# Round by Round: A Nanobody Against a Pedobacter DUF2442 Protein

The target is a DUF2442 domain-containing protein from Pedobacter.

Target sequence: MGKIEEPWEPFDIQVLIEGKWERLLVIPDREEPKYELFDQQTSVGLVWPEKTAQGKVWCAEGLIAKALVDQAGEQIDQYYLNKPE

Starting nanobody, with residues numbered sequentially along each chain as shown: QVQLVESGGGLVQAGGSLRLSCAASGRNFNLISMGWFRQAPGKERDIVAAIFISNGKTYYADSVKGRFTISRDNAKNTVYLQMNSLKPEDTAVYYCNAPVFNTVLNRFVLSWGQGTQVTVSS

Here is the predicted structure of the unmutated complex.
Amino acid sequence: MGKIEEPWEPFDIQVLIEGKWERLLVIPDREEPKYELFDQQTSVGLVWPEKTAQGKVWCAEGLIAKALVDQAGEQIDQYYLNKPE
Amino acid sequence: QVQLVESGGGLVQAGGSLRLSCAASGRNFNLISMGWFRQAPGKERDIVAAIFISNGKTYYADSVKGRFTISRDNAKNTVYLQMNSLKPEDTAVYYCNAPVFNTVLNRFVLSWGQGTQVTVSS
């Protein structure tokens, strides 16, 4: 019987969608550096960072506009930069 | 903890121009995007323009496309709104805002400036 891993803590981000700031919930994946985005209780997609020859980019799966992926990636990065140790 | 201060508003005749500035100050923050909103009397606060720091992409409401330009100076944490060909319909209080990480609440919250009045006379 394997040891249960500590649950990932969700956090909120603020993204501009159709002219309005919307609060999305970010739920980190337990296994991979991927992040599921929720508008209230509805998943809007999965985002994750990748390294390229031009540097770090944010990728997505699901019905997510590129502008939303970019905004989400910015705030996920800033969340971890500001998180207390 | 983060303060946004708008400036550059005033009274101008229709067809004129104004440049608004929004300076962000405070401790331990990284600016990630900024937007301009406006509120006319009796109306809801509506978006005007936004700029996204990671890629420099911009957004404009249809009513201002081609007349307004948003730009940024990341070194000064300042965003500008150049407003040309102003119309009486542009009369409003203009607010800048940004999502800012709040270390006390441990989450992003919207930070709003106090606003600057723009009045366009006919």

Nothing here was measured at the bench: the structures are computer models, and each outcome is a judgment drawn from how the predicted complex looks and how much confidence its interface earns.

Round 1. The swap is F101D, in the binder's long CDR3 loop. The variant is predicted to bind worse than the starting design. The model finds no trustworthy placement for the binder with either residue, so there are no contacts to compare. What is certain is the chemistry: a large, greasy aromatic ring gives way to a small, negatively charged side chain, and losing that greasy surface may be what hurts. F101 stays, and the starting design remains the current lead.

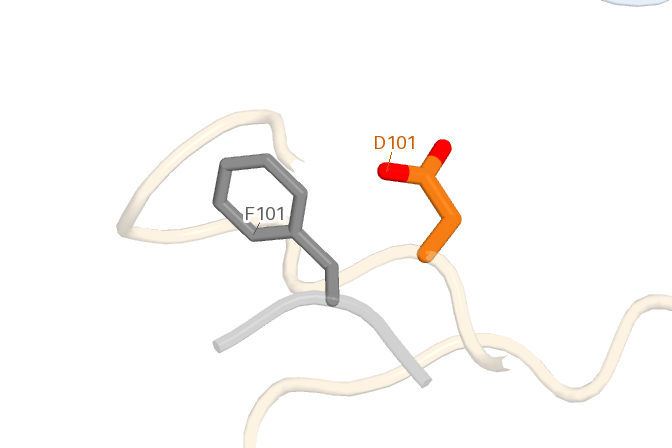
F101D in close-up, with the old side chain in gray and the new one in orange, the old binder laid onto the new pose; no target residue (blue) is close enough to be drawn. In every panel, a dashed line is a polar contact in that particular model; only those that persist from model to model count as bonds in the text.

Round 2. N102D changes the next residue along CDR3. Predicted affinity is about the same. Again neither version is placed reliably, so the contacts cannot say why. Asparagine and aspartate are nearly identical in size, and the added negative charge seems to matter little here. The swap is not carried forward.

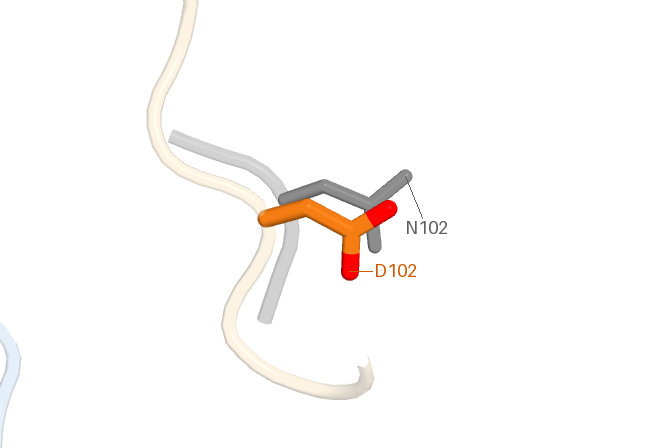
N102D in close-up, with no target residue near enough to be drawn.

Round 3. Two CDR3 swaps arrive together, F101L and N106R, still on the starting design. The pair is predicted to bind better, and both become part of the current lead. The model now offers a placement that can be read. L101 rests against the target's Y79 and N82, while R106 forms a salt bridge with the target's E9. A positive arginine suits a negative glutamate, which may help hold the loop in place, but the two swaps came as a pair and the credit can't be divided between them.

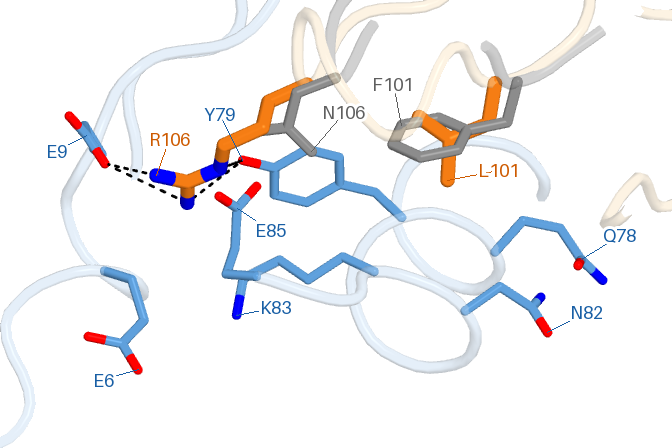
N106R and F101L in close-up, with target residues E6, E9, Q78, Y79, N82, K83 and E85.

Round 4. R106V and L110F both fall in CDR3. Together they are predicted to destabilize the complex severely. In the current lead, R106 holds its salt bridge with E9, and L110 sits against the target's Q14 and W21. With both swaps in place the model loses its reliable placement, so no new contacts can be read. Valine has no charge to offer E9, and phenylalanine is bulkier than leucine; either change could be responsible. Both are dropped.

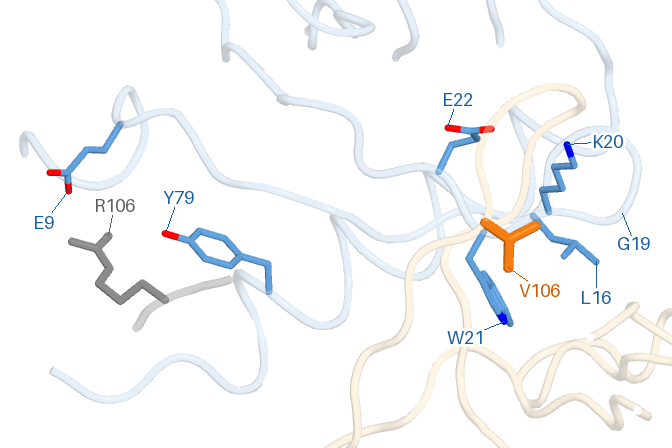
R106V in close-up, the variant laid onto the earlier design's pose, with target residues E9, L16, G19, K20, W21, E22 and Y79.

Round 5. N30Y in CDR1 is paired with F52I in CDR2. The modelled interaction gets weaker. N30 had a hydrogen bond to the target's Q78; Y30 only leans on that residue. F52 had covered the target's L16 and Q71, and I52 keeps only Q71. Elsewhere R106 picks up contacts with the target's Y79 and K83, but these don't rescue the variant. Isoleucine is smaller than phenylalanine and may leave L16 exposed, though N30Y could share the blame. The lead is unchanged.

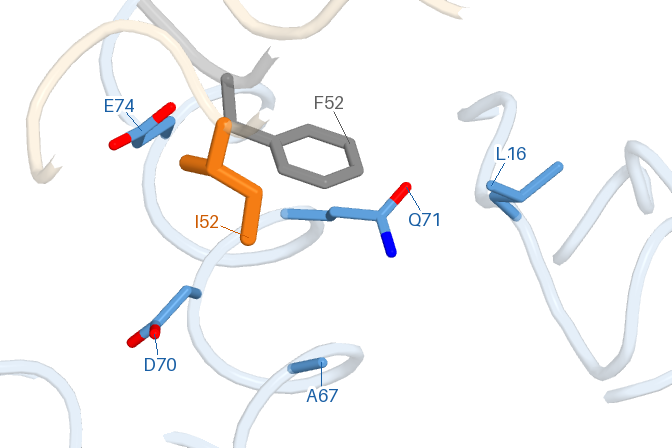
F52I in close-up, with target residues L16, A67, D70, Q71 and E74.

Round 6. F52Y tests the same CDR2 position on its own. This variant, too, is predicted to bind worse. Y52 gains a hydrogen bond to the target's Q71 and touches A67, but its contact with L16 is gone. Tyrosine is phenylalanine plus a polar hydroxyl group, and the new hydrogen bond may not repay the lost greasy contact. F52 stays.

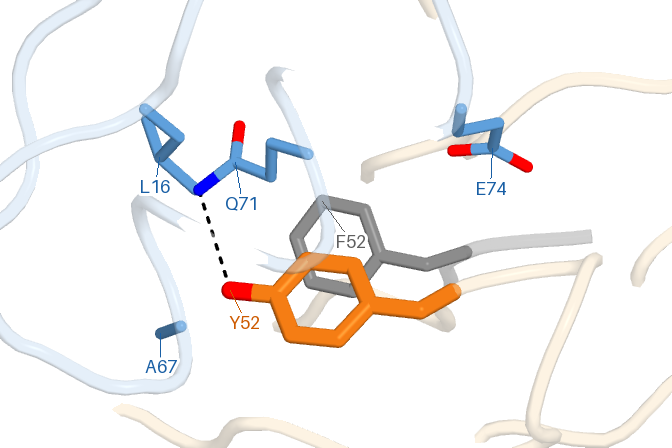
F52Y in close-up, with target residues L16, A67, Q71 and E74.

Round 7. Y59R in CDR2 comes with R107T in CDR3. The predicted binding is far worse. Before the change, Y59 lies against the target's L16, and R107 sits beside D12, a negatively charged strand residue. Afterward the model has no dependable placement for the binder. A charged arginine is a poor partner for greasy L16, which may be part of the trouble, but the pair can't be separated. Neither swap is kept.

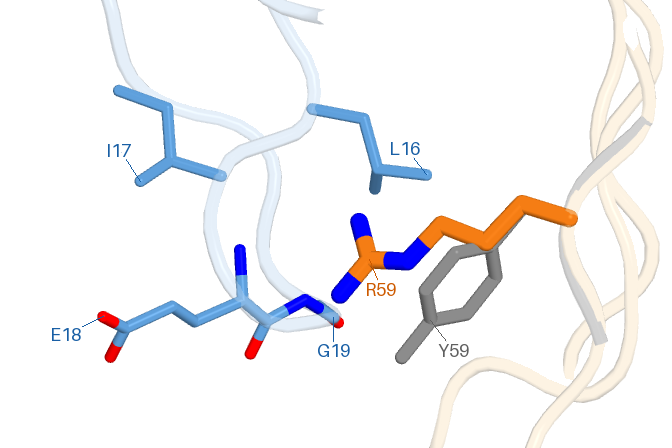
Y59R in close-up, the variant laid onto the earlier design's pose, with target residues L16, I17, E18 and G19.

Round 8. S54R in CDR2 joins N102D, the CDR3 change from round 2. This combination is predicted to bind better, and both swaps enter the current lead. The contacts alone would not have suggested it. S54 makes two hydrogen bonds to the target's E74, one of them through its own backbone, and R54 only packs against that residue. Residue 102 has no lasting contact with the target in either form, while R106 gains a contact with Y79. Placing a positive charge near negative E74 may help, but the test doesn't isolate it.

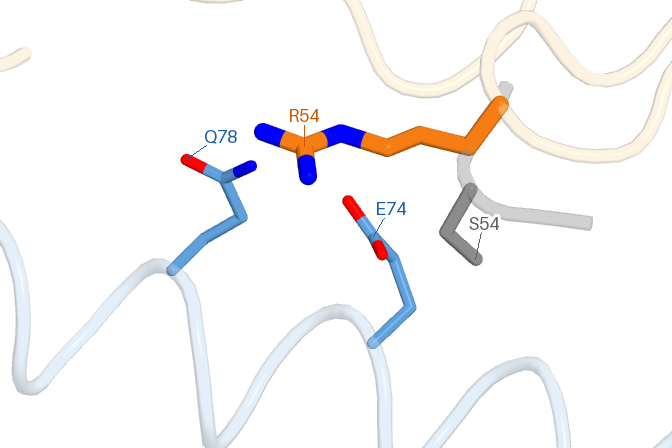
S54R in close-up, with target residues E74 and Q78.

Round 9. P99L sits early in CDR3. It is predicted to stabilize the complex, and it is carried forward. The contacts don't explain the gain: proline and leucine both lie against the target's Q14 and W21, and the binder's I32 even loses its touch on Q75. Leucine does have a longer, more flexible greasy side chain, which may fit the tryptophan's surface better.

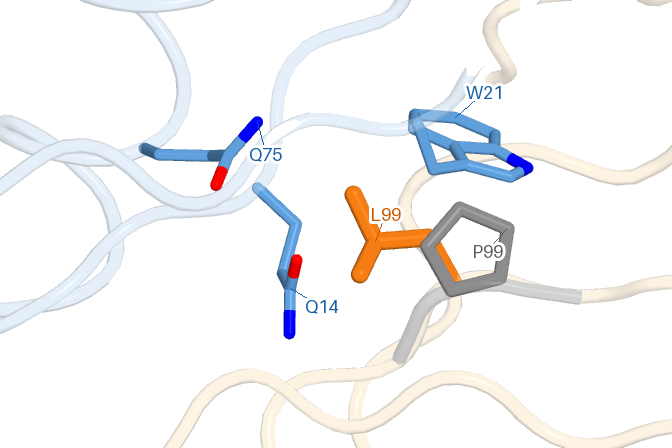
P99L in close-up, with target residues Q14, W21 and Q75.

Round 10. S33T is a small enlargement in CDR1. Predicted affinity hardly moves. S33 makes only a marginal contact with the target's W21, and T33 presses against it properly. In exchange, F52 loses its contact with W21 and Y59 loses L16. Gains and losses may simply cancel. The lead keeps S33.

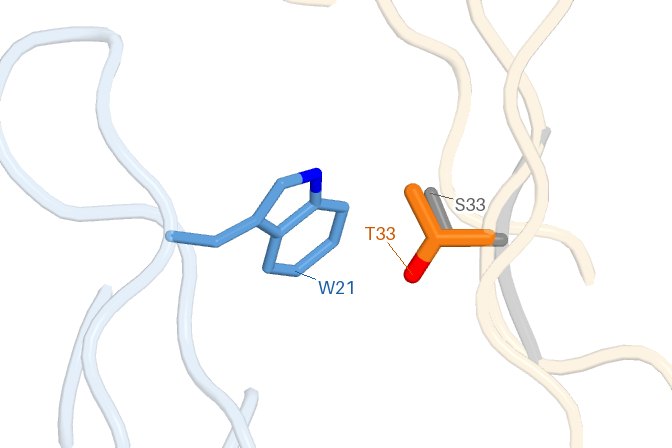
S33T in close-up, with target residue W21.

Round 11. L101R puts a long, charged side chain at a CDR3 position that now holds leucine. The modelled interaction is weaker. L101 nestles against the target's Q78 and N82. R101 keeps Q78, loses N82, and uses its side chain to make hydrogen bonds to the target's backbone at Q78, Y79 and L81. Even three such bonds may not cover the cost of stripping water from a charged group. L101 is retained.

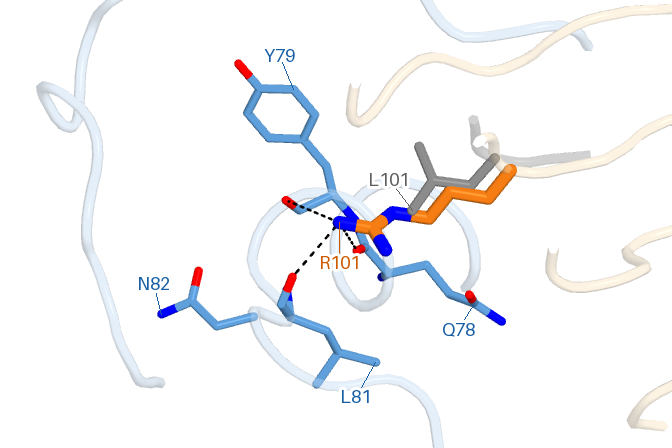
L101R in close-up, with target residues Q78, Y79, L81 and N82.

Round 12. L99T and L101V trim two CDR3 leucines at once. The complex is predicted to be far less stable. L99 had covered Q14 and W21, and L101 had covered Q78 and N82; after the swaps, no placement is reliable enough to read. Both replacements are smaller, and threonine is also more polar, so lost greasy surface is a likely cause. Which leucine matters more remains open, and both stay.

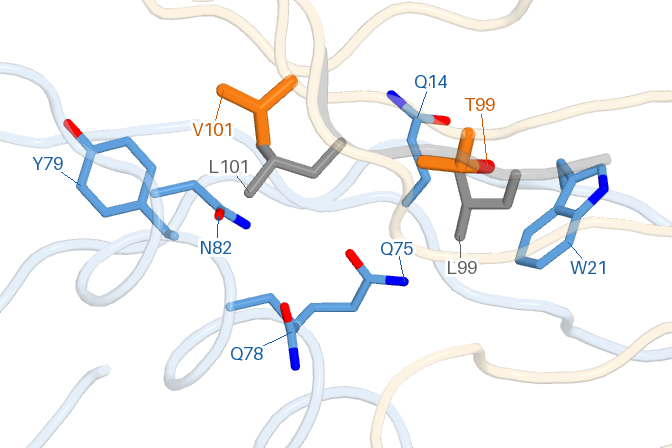
L99T and L101V in close-up, with target residues Q14, W21, Q75, Q78, Y79 and N82.

Round 13. S33Q revisits the CDR1 position from round 10 with a longer side chain. This time the variant is predicted to bind worse. Q33 does rest on the target's W21, but three neighbors let go: I47 and Y59 both lose L16, and F52 loses W21. Glutamine's extra length may push the binder's greasy residues off this patch. The swap is discarded.

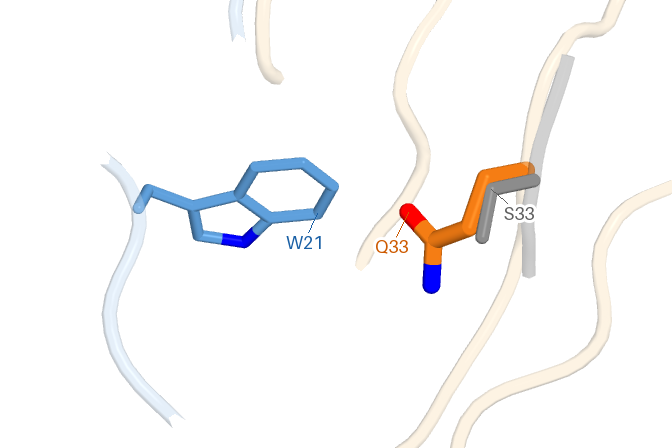
S33Q in close-up, with target residue W21.

Round 14. I32T in CDR1 and F108V in CDR3 are made together. Predicted affinity is far lower. I32 packs against the target's Q78, and F108 spans a wider area, touching I13, Q75, Q78 and Y79. With both replaced, the model can't place the binder with confidence. Each new side chain is smaller than the old one, and the shared loss of bulk may be too much, though the two effects can't be told apart. The lead stands.

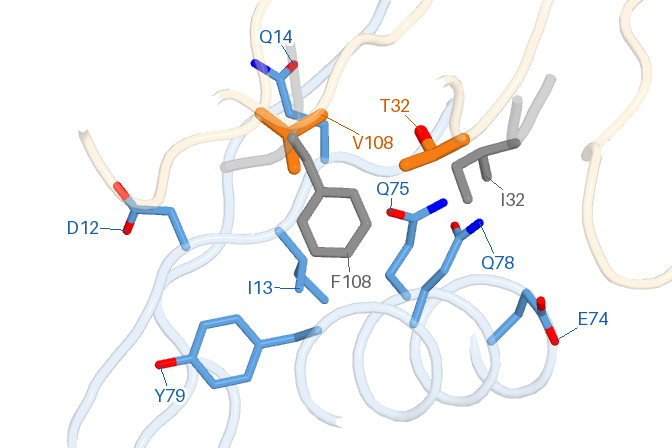
F108V and I32T in close-up, with target residues D12, I13, Q14, E74, Q75, Q78 and Y79.

Round 15. F52N returns to CDR2, alone. The variant is predicted to bind far worse. F52 now touches L16, W21 and Q71 on the target; with N52 there is no placement to trust. Asparagine is small and polar, a weak substitute for an aromatic ring facing leucine and tryptophan. F52 remains.

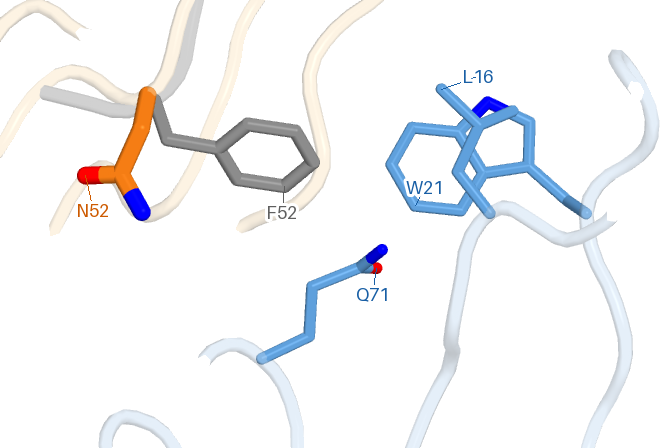
F52N in close-up, the variant laid onto the earlier design's pose, with target residues L16, W21 and Q71.

Round 16. R54Y in CDR2 and R106V in CDR3 remove two arginines together. The predicted binding is about the same. In the lead, R54 forms a salt bridge with E74. R106 forms one with E5, makes side-chain hydrogen bonds to the backbone of Y79 and N82, and packs on Y79, K83 and P84. Y54 instead makes side-chain hydrogen bonds to the backbone of D70 and Q71, while V106 keeps greasy contact with Y79, N82 and K83. I32 loses Q78, and F52 loses W21. The new contacts may make up for the lost charge pairs. Neither swap is adopted.

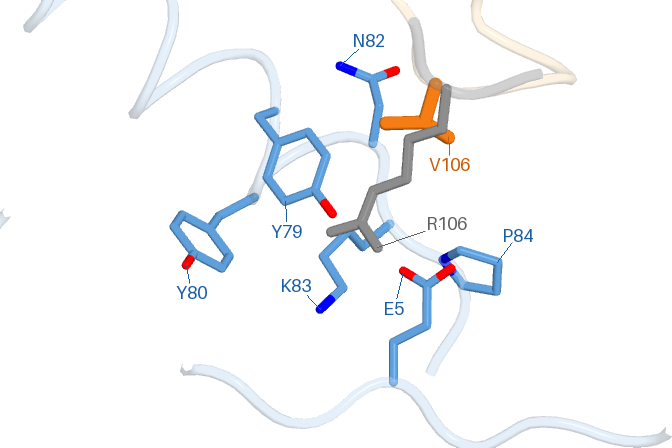
R106V in close-up, with target residues E5, Y79, Y80, N82, K83 and P84.

Round 17. I32W places the largest natural side chain in CDR1. The modelled interaction becomes far weaker. W32 actually touches more of the target, reaching E74, Q75 and Q78, where I32 touches only Q78. But N30 loses its hydrogen bond to Q78, and R54 loses both its packing and its salt bridge with E74. Tryptophan's bulk may crowd out these neighbors. I32 stays.

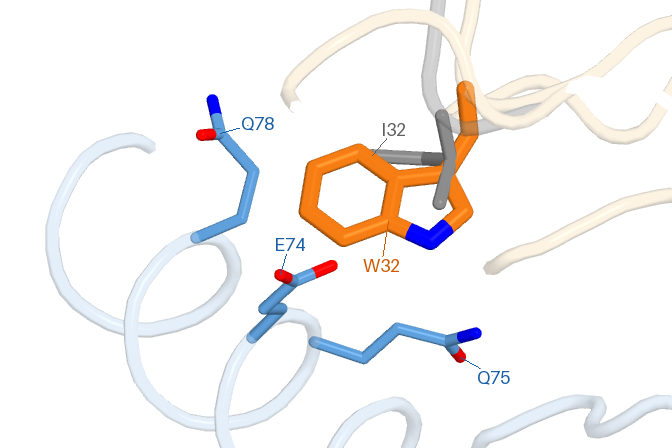
I32W in close-up, with target residues E74, Q75 and Q78.

Round 18. R106H is the swap, back in CDR3. Predicted affinity is essentially unchanged. H106 keeps the side-chain hydrogen bonds to the backbone of Y79 and N82, along with the packing on Y79, K83 and P84. The salt bridge with E5 disappears, and N30 and F108 each lose a contact with Q78. The salt bridge may add little beyond what the other contacts supply. R106 is kept.

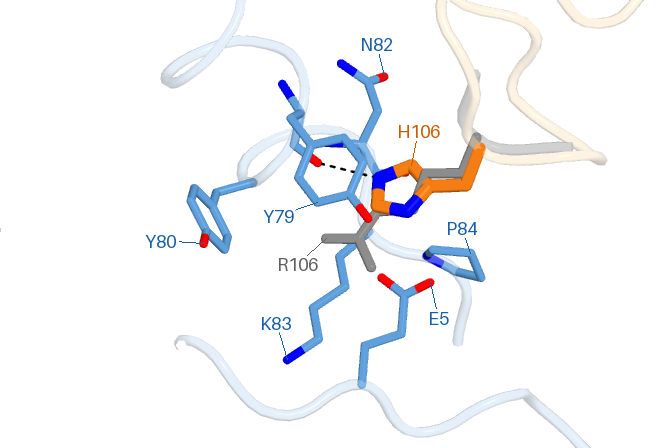
R106H in close-up, with target residues E5, Y79, Y80, N82, K83 and P84.

The best design overall is therefore the lead from round 9, carrying S54R, P99L, F101L, N102D and N106R. It is predicted to bind far better than the starting design, with a confidently modelled interface.

Final nanobody: QVQLVESGGGLVQAGGSLRLSCAASGRNFNLISMGWFRQAPGKERDIVAAIFIRNGKTYYADSVKGRFTISRDNAKNTVYLQMNSLKPEDTAVYYCNALVLDTVLRRFVLSWGQGTQVTVSS

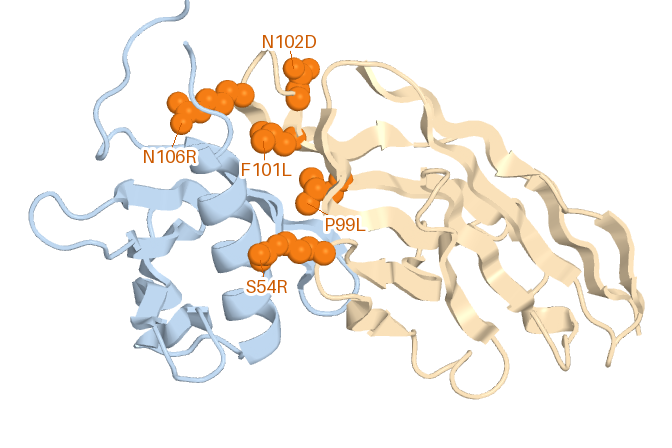
The whole final complex, with the target in pale blue, the binder in pale orange, and the side chains that differ from the start shown as orange spheres.

## What this target wants from a binder

The predictions favor a greasy surface against the target's L16 and W21, with Q14 alongside. F52 is the clearest case: tyrosine and asparagine each lower predicted affinity on their own, and isoleucine does so alongside N30Y. Leucine at 99 is favored over proline. Y59 and L110 also belong to this patch, but their replacements were tested only in pairs, so their individual weight is uncertain. Position 33, beside W21, is best kept small: threonine is tolerated, glutamine is not.

Along the target's Q75, Q78, Y79 and N82, the predictions favor greasy side chains of the right size. Isoleucine suits position 32, where tryptophan is much too disruptive. Leucine suits 101, where arginine does worse despite its new hydrogen bonds. F108 covers the most ground here, though it was changed only together with I32.

Charge looks helpful but negotiable. Arginines at 54 and 106 can pair with the target's E74 and E5, yet histidine at 106 does about as well, as does losing both arginines to tyrosine and valine. Position 102 has no steady contact, and its change to aspartate made little difference alone.

What to avoid, then, is polar or charged replacement of the greasy residues at 52 and 101, and extra bulk at 32. A new contact is no guarantee of a gain: several variants here pick up hydrogen bonds or packing and are still predicted to bind worse, often as neighboring contacts slip away.